Minibinder design review: an ESAT-6 protein from Thermomonosporaceae

The target was the type VII secretion system (Wss) protein ESAT-6, or possibly one domain of it: MAGVLFDNPFYAKLGQAVNGVRKDAIDLERMLNSSFDVAQRAQRDPSFHSSVDNQRRQLRWALLSIVQAAEDALRNTPTKVTAEEAVLGGKGPYGSPSPW

The starting design was an 80-residue minibinder: SKEEVERLVYEEMIKQGYSEEEARAIVAIVRSARDNPNNPEDAFTPLKYLLFRKFKKRYPFFSDEAIDRIVEDAFKKVQQ

Computed backbone of the complex, before any changes:
């Protein structure tokens, strides 16, 4: 049966993880903003407020970049694999073996 | 004071229902904003920890080593 391929079981697991990373990044940003709001109310110094505002921006950018990296890994994970690969747990991103 | 800001953040996170470990990591991020305003990378260690905890809780079928690799690889891209 040349050319018969099976669903990559690692792709489904990684896809669930990537969706979780998106949700977790949103939750973390909300948590960070709440904590930064408390900090800025506790210390009204304009220099401190500017430092916190800069950190909000940089951490938001870092969180978005992490989501992008996770999505890139998924995009580079095969959706189909051989029967042997499927039995072994699938195949990882960028040609790496799975699983972990 | 510095200690008062950190205490208020910690108490607010506990009040909102976060664990003591999560609250301590958030305080470390706030501390980094105060102590290292021009180097946001100081906040990456506690941020990685928060991501690891959320990822492990959501996907317990991944080993700790696998989750560490995913998180570290993502942060390597961010730091480049």
């Amino acid at each position: 049966m040349a050319g018969v391929l099976f669903d990559n079981p690692f792709y489904a697991k990684l896809g669930q993880a990537v969706n979780g990373v998106r949700k977790d990044a949103i939750d973390l940003e909300r948590m960070l903003n709440s904590s930064f709001d408390v900090a800025q109310r506790a210390q009204r110094d304009p220099s401190f407020h500017s430092s916190v505002d800069n950190q909000r921006r940089q951490l938001r950018w870092a969180l978005l970049s992490i989501v992008q990296a996770a999505e890139d890994a998924l995009r580079n994970t095969p959706t189909k694999v051989t029967a042997e690969e499927a039995v072994l747990g699938g195949k990882g991103p960028y040609g790496s073996p799975s699983p972990w | 004071s510095k200690e008062e800001v950190e205490r208020l953040v910690y108490e607010e996170m506990i009040k909102q229902g976060y664990s003591e470990e999560e609250a301590r990591a958030i305080v470390a991020i706030v501390r980094s904003a105060r102590d290292n305003p021009n180097n946001p990378e100081d906040a990456f260690t506690p941020l990685k920890y928060l991501l690891f905890r959320k990822f492990k809780k959501r996907y317990p079928f991944f080993s700790d080593e696998a989750i560490d690799r995913i998180v570290e690889d993502a942060f390597k891209k961010v730091q480049q």

The site was a long, mostly helical face of the target. Binder helices 1 and 2 covered the target's Met31, Leu32, Ser35, Phe36 and Val38, while helix 3 lay along its Val21, Asp24, Leu28 and Leu59. The following binder loop reached target Phe10, Lys13 and Ala17, and helix 4 met target Ile66 and Trp100.

All structures and outcomes here were computed, and none was confirmed by experiment. Each round made replacements in the reference, meaning the best binder up to that point, and was compared with it.

Round 1. Introduced into the starting binder, Ala43Met was a neutral change for predicted binding. In helix 3, alanine had only grazed the target's Gln55 and Leu59, whereas methionine rested against both and against Gln58. There was apparently room for a longer side chain but little reward for it, and Ala43 stayed.

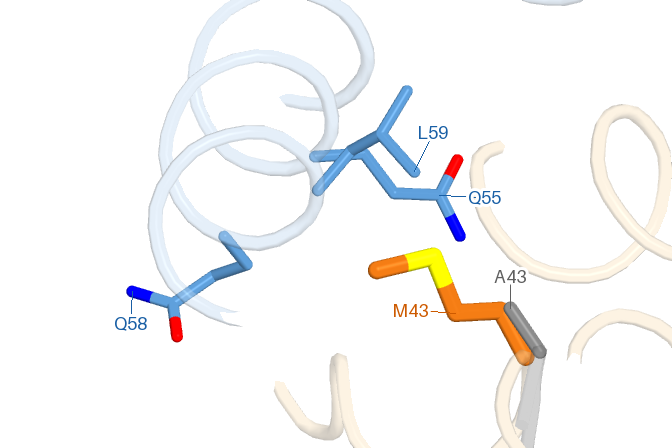
Ala43Met beside target Gln55, Gln58 and Leu59, with the old side chain gray, the new one orange and target residues blue, as in all close-ups. In every panel, a dashed line is a polar contact in that particular model; only those that persist from model to model count as bonds in the text.

Round 2. The predicted fit of Tyr18His to the target was likely better than that of the reference. Both rings, in the loop after helix 1, lay against target Met31. Elsewhere, binder Val78 reached target Trp61 and binder Lys77 lost its salt bridge to target Asp72. These contacts did not explain the gain, but His18 was carried forward.

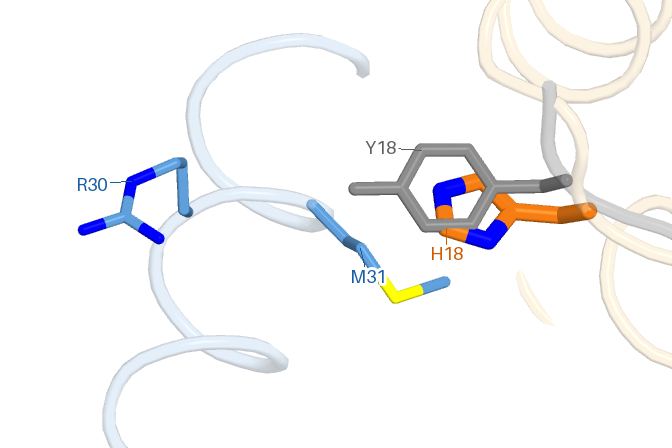
Tyr18His with target Arg30 and Met31.

Round 3. When Arg34Ile+Phe44Val+Tyr59Phe was modeled, the complex was destabilized. In helix 2, Ile34 kept contact with target Phe48 but could not make arginine's hydrogen bond to target Gln43. In helix 3, the small Val44 lost the hold that phenylalanine had on target Leu59. In the loop, Phe59 touched target Ala17 and Val21 but lacked the hydroxyl that had bonded to the target backbone at Gln16 and Ala17. Any of these losses could have mattered, and the set was dropped.

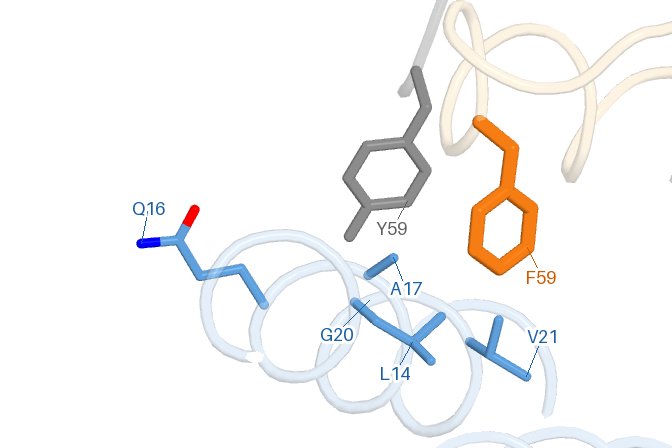
Tyr59Phe among target Leu14, Gln16, Ala17, Gly20 and Val21.

Round 4. With Gln16Tyr+His18Val+Leu50Ile, the target was expected to be held about as tightly as before. At the end of helix 1, Tyr16 exchanged a hydrogen bond to target Ser34 for packing against Ser34 and Met31, while binder Glu12 took up a bond to that serine. Val18 still touched target Met31, and Ile50 in helix 3 still touched target Leu28. The changes may have balanced out, and none was kept.

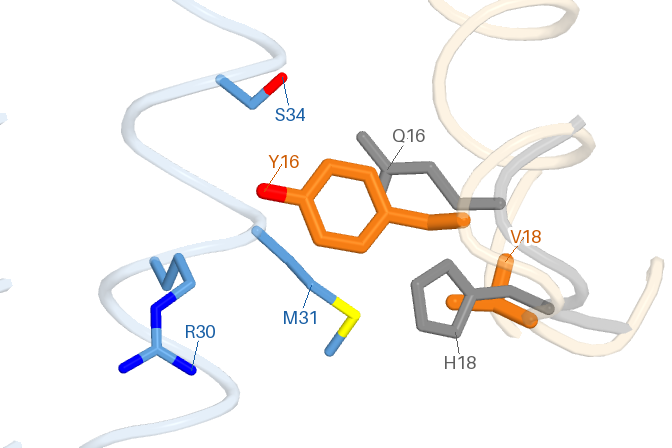
Gln16Tyr and His18Val near target Arg30, Met31 and Ser34.

Round 5. The predicted binding outlook for Ala33Leu was likely negative. Leucine, in helix 2, retained alanine's contacts with target Val52 and Gln55 and extended to target Phe36, but binder Ile29 lost its own contact with that ring. The added bulk may have displaced existing packing instead of adding to it. Ala33 remained.

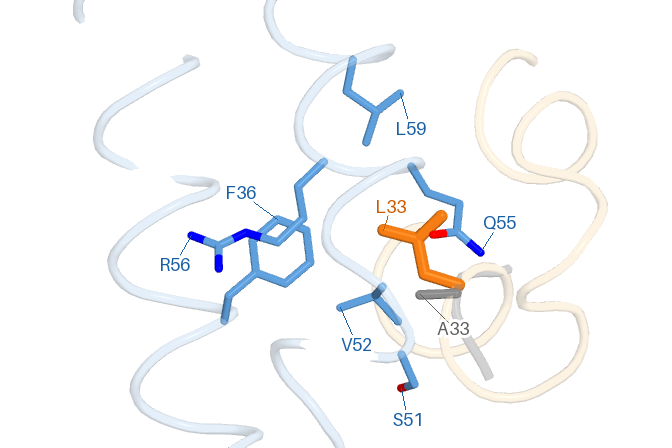
Ala33Leu amid target Phe36, Ser51, Val52, Gln55, Arg56 and Leu59.

Round 6. Introduced alone, Tyr59Phe made little difference to predicted binding. The ring stayed on target Ala17 but lost its contact with Gly20 and its hydrogen bonds to the target backbone. Those bonds therefore seemed dispensable, which pointed to Arg34Ile, Phe44Val or the combination as the trouble in round 3. The reference was unchanged.

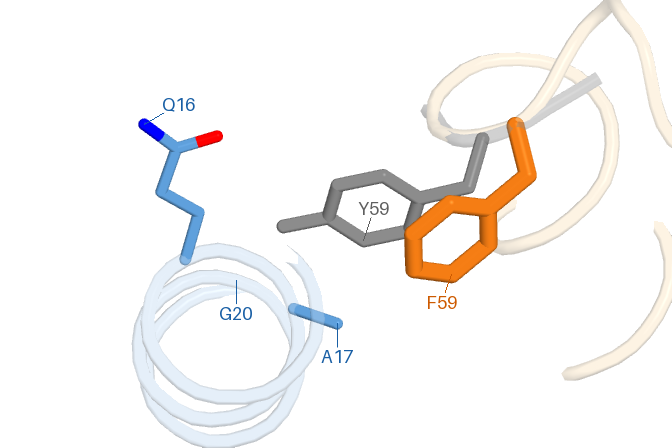
Tyr59Phe next to target Gln16, Ala17 and Gly20.

Round 7. The predicted fit of Val5Ala+Val30Lys+Phe55Leu was far worse than that of the reference. No reliable bound arrangement emerged, so the new contacts were unknown. Previously, Val5 in helix 1 had touched target Ala39 and Ala42, Val30 in helix 2 had met target Phe36, and Phe55 in helix 3 had covered target Val21 and Asp24. Burying a lysine against an aromatic ring could be costly, but so could shrinking two hydrophobic side chains. All three were discarded.

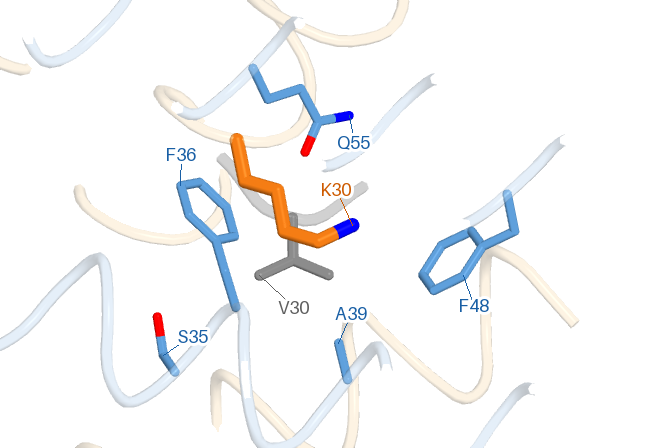
Val30Lys with target Ser35, Phe36, Ala39, Phe48 and Gln55.

Round 8. When Glu12Gln was modeled, the complex became less stable. Glutamine lay against target Val38 from helix 1 just as glutamate had, while farther away binder Leu51 lost target Leu63 and binder Lys77 gained target Ala69. The replacement removed a negative charge with little change of shape, and the local contacts offered no explanation. Glu12 was retained.

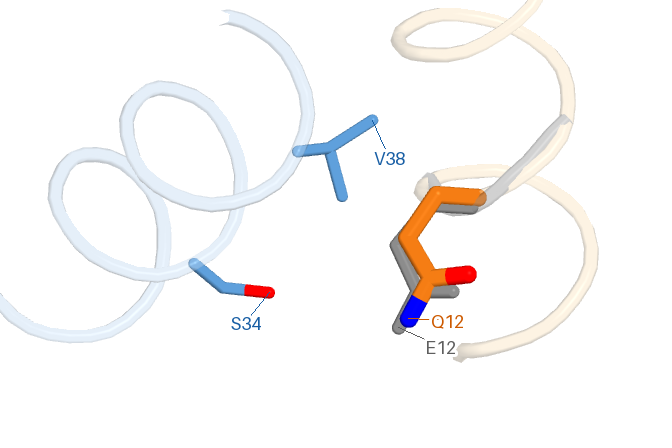
Glu12Gln alongside target Ser34 and Val38.

Round 9. With His18Met+Lys54Asn+Ala74Met, the target was expected to be held more weakly. Met18 kept the loop's contact with target Met31. In helix 3, the shorter Asn54 still touched target Asp24 but no longer reached Leu28, and it removed a positive charge from an acidic neighborhood. In helix 4, Met74 added target Val21 and Ala70 to alanine's contact with Ile66. The set was rejected, with no single cause isolated.

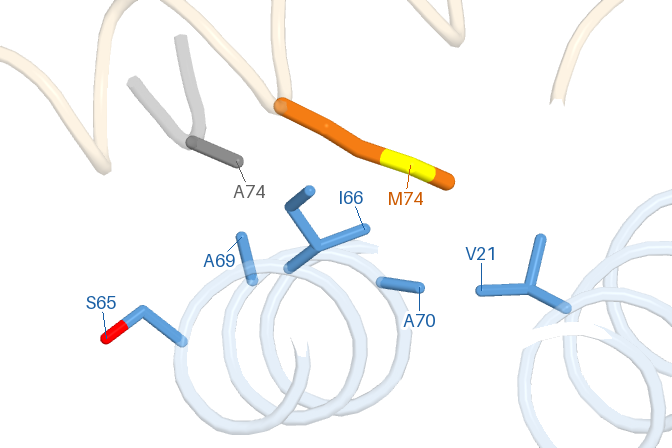
Ala74Met among target Val21, Ser65, Ile66, Ala69 and Ala70.

Round 10. The predicted binding outlook for Ile26Phe was likely positive. From helix 2, isoleucine had touched target Met31 and Leu32, and phenylalanine kept both while extending to Leu28 and Ser35. Binder Met13 and Glu22 also came against target Met31. The broad ring probably covered this largely hydrophobic patch more completely, and Phe26 joined the reference.

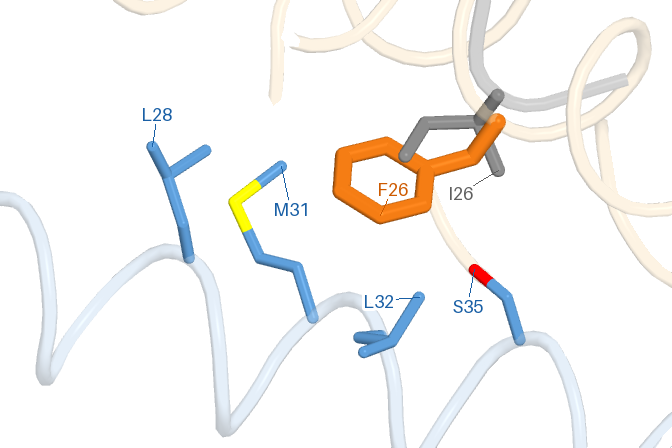
Ile26Phe against target Leu28, Met31, Leu32 and Ser35.

Round 11. Introduced into this binder, Asn38Asp was neutral for predicted binding. Neither side chain made lasting contact with the target from the loop between helices 2 and 3, so the new charge presumably had little to act on. Binder Tyr59 let go of target Gln16 without evident cost. Asn38 stayed.

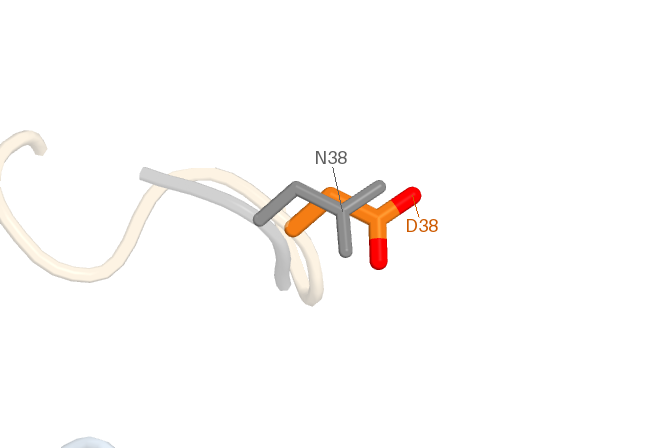
Asn38Asp, with no target residue near enough to be drawn.

Round 12. The predicted fit of Tyr59Phe+Phe61Trp was likely better than that of the reference. In the loop after helix 3, Phe59 gave up tyrosine's backbone hydrogen bonds and settled among the target's nonpolar Ala17, Val18, Val21 and Ala70. Binder position 61 had touched target Lys13 and Trp100; as tryptophan it spanned target Lys13, Leu14, Ser98 and Pro99. The earlier neutral result for Tyr59Phe suggested a role for the larger ring, though this pair could not establish it. Both replacements were carried forward.

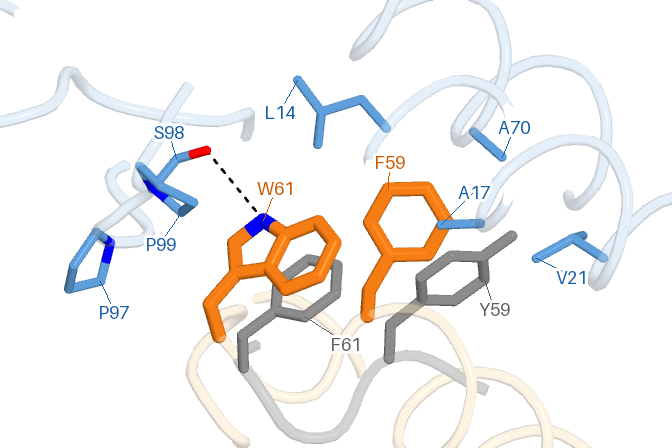
Tyr59Phe and Phe61Trp, with the old binder laid onto the new pose, near target Leu14, Ala17, Val21, Ala70, Pro97, Ser98 and Pro99.

Round 13. When Glu22Arg was modeled, the complex was greatly destabilized. Both side chains touched target Met31 from helix 2. Elsewhere, binder Ile29, Ala33 and Phe55 lost target Leu59, Ser51 and Ala70 respectively, while other contacts formed. Reversing the charge may have disturbed the binder or its seating, but the contacts did not account for so large a drop. Glu22 was kept.

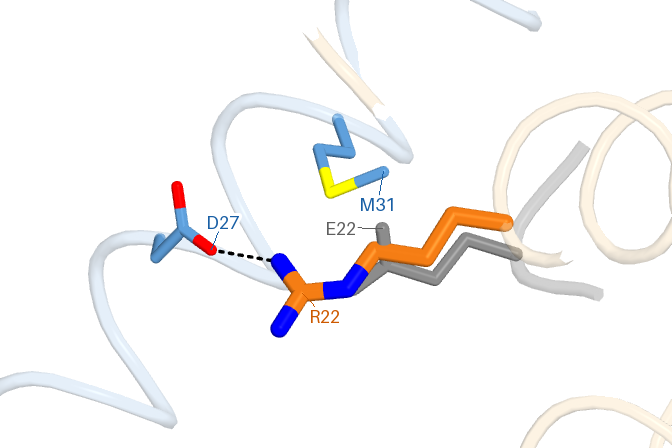
Glu22Arg beside target Asp27 and Met31.

Round 14. With Ala33Leu+Pro40Leu+Lys54Arg, the predicted hold on the target was weaker. Leu33 reached target Phe36 and Gln55 but lost alanine's packing and backbone hydrogen bond with target Ser51. Early in helix 3, Leu40 pressed on target Gln55, which proline had only brushed. Arg54 formed salt bridges with target Asp24 and Asp27 while losing lysine's contact with Leu28. Round 5 made Leu33 a suspect, without proving it responsible here, and the set was dropped.

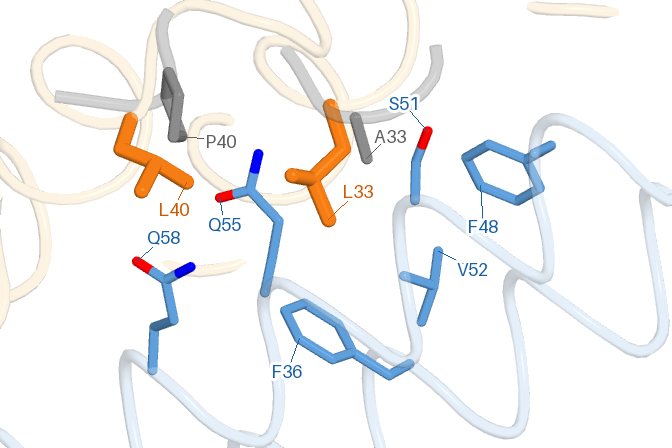
Ala33Leu and Pro40Leu with target Phe36, Phe48, Ser51, Val52, Gln55 and Gln58.

Round 15. The predicted binding outlook for Ala33Leu+Ala43Met was likely neutral. Leu33 again lost the backbone hydrogen bond to target Ser51, but this time it lay against Ser51, Val52 and Gln55 without reaching Phe36. Met43 only skimmed target Gln55, where alanine had made no steady contact. The cost of Leu33 thus seemed to depend on its surroundings, perhaps on whether it crowded target Phe36. Neither replacement was adopted.

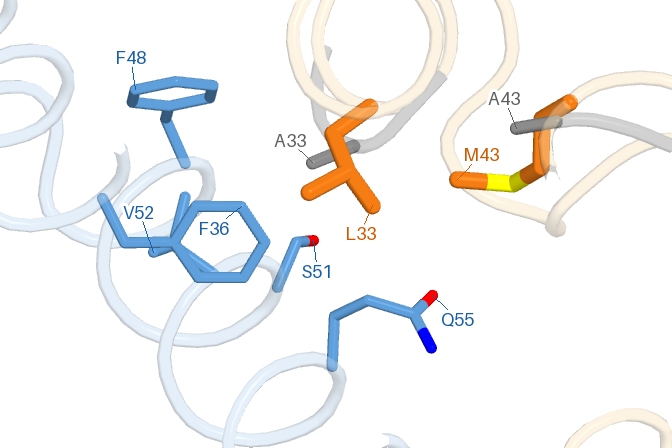
Ala33Leu and Ala43Met near target Phe36, Phe48, Ser51, Val52 and Gln55.

Round 16. Introduced into helix 4, Ala74Val left predicted binding about the same. Valine kept the contact with target Ile66 and traded target Ala62 for Ser65, while binder Leu51 lost Ile66. The extra bulk appeared to redistribute packing without improving it, so Ala74 remained.

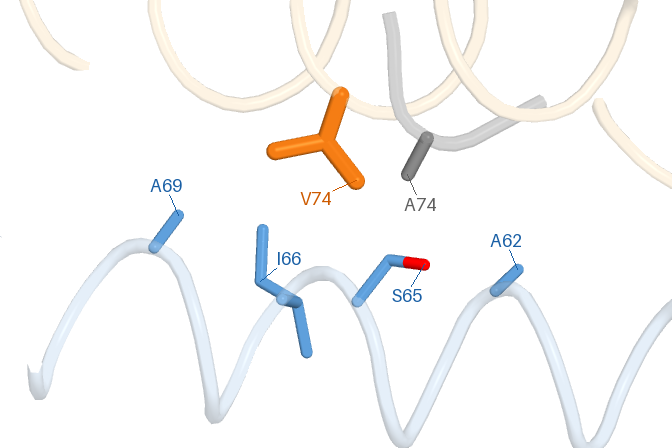
Ala74Val by target Ala62, Ser65, Ile66 and Ala69.

Round 17. The predicted fit of Arg34Phe+Lys54Arg+Phe62Leu was likely better than that of the reference. Phe34 kept arginine's contact with target Phe48 and added Gln43. Arg54 formed salt bridges with target Asp24 and Asp27, this time preserving the packing on Leu28. In the loop, Leu62 touched target Trp100, whereas phenylalanine had touched Pro93. Aromatic packing and charge pairing were both plausible contributors, but no replacement could be credited alone. All three were carried forward.

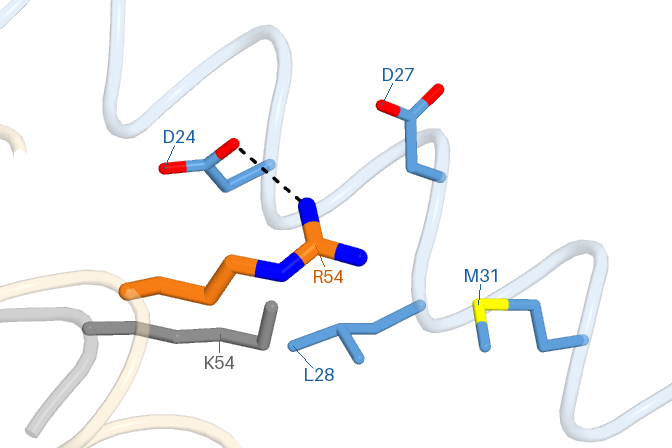
Lys54Arg facing target Asp24, Asp27, Leu28 and Met31.

Round 18. When Trp61Phe was modeled, the complex was destabilized. Phenylalanine still met target Phe10 and Lys13, but it lost Leu14 and, having no indole NH, the hydrogen bond to the backbone of target Trp100. Binder Leu62 also slipped from target Trp100 to Pro99. This single reversal supported the value of binder Trp61, probably for both its size and its hydrogen bond donor, and it was retained.

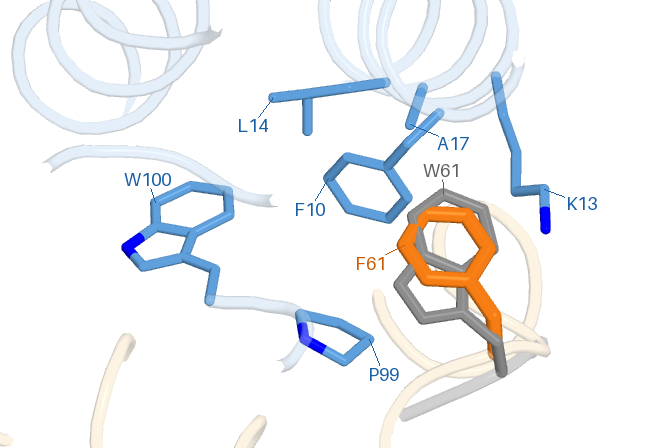
Trp61Phe among target Phe10, Lys13, Leu14, Ala17, Pro99 and Trp100.

The best design overall was that of round 17, which carried Tyr18His+Ile26Phe+Arg34Phe+Lys54Arg+Tyr59Phe+Phe61Trp+Phe62Leu. Its interface was modeled with confidence, and its predicted binding was far better than at the start.

Final sequence: SKEEVERLVYEEMIKQGHSEEEARAFVAIVRSAFDNPNNPEDAFTPLKYLLFRRFKKRFPWLSDEAIDRIVEDAFKKVQQ

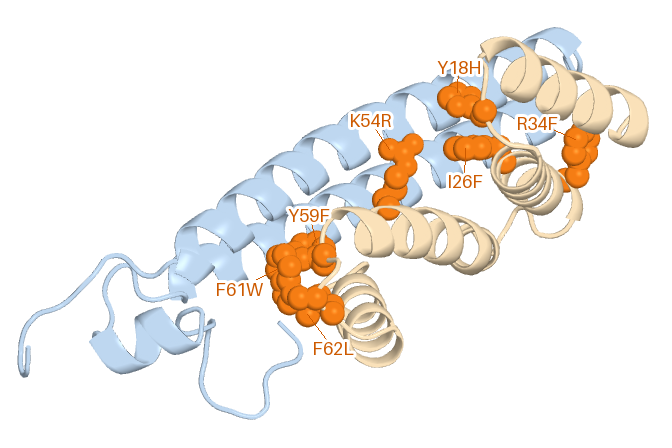
The whole final complex, with the target pale blue, the binder pale orange and the side chains that differ from the start as orange spheres.

The predictions favored a long hydrophobic interface with aromatic anchors. The clearest were binder Phe26, over target Met31, Leu32 and Ser35, and binder Trp61, against target Phe10, Lys13 and Leu14 with a hydrogen bond to the target's tail. Histidine was preferred to tyrosine at binder position 18, for unclear reasons. Binder Val30, Phe44, Leu47, Leu51 and Phe55 supplied a nonpolar core against target Val21, Leu28, Phe36, Leu59, Leu63 and Ile66, though none was tested alone. Binder Phe34 on target Phe48, Leu62 on target Trp100 and Arg54 between target Asp24 and Asp27 were favored only as a group. Binder position 59 accepted either tyrosine or phenylalanine.

The predictions argued against replacing binder Glu12 with glutamine, shrinking binder Trp61 and, especially, turning binder Glu22 into arginine. They also disfavored the combinations that trimmed core side chains, most sharply the one that put lysine at binder position 30. Extra bulk at binder positions 33, 43 and 74 never brought a predicted gain, so alanine remained the sensible choice at each.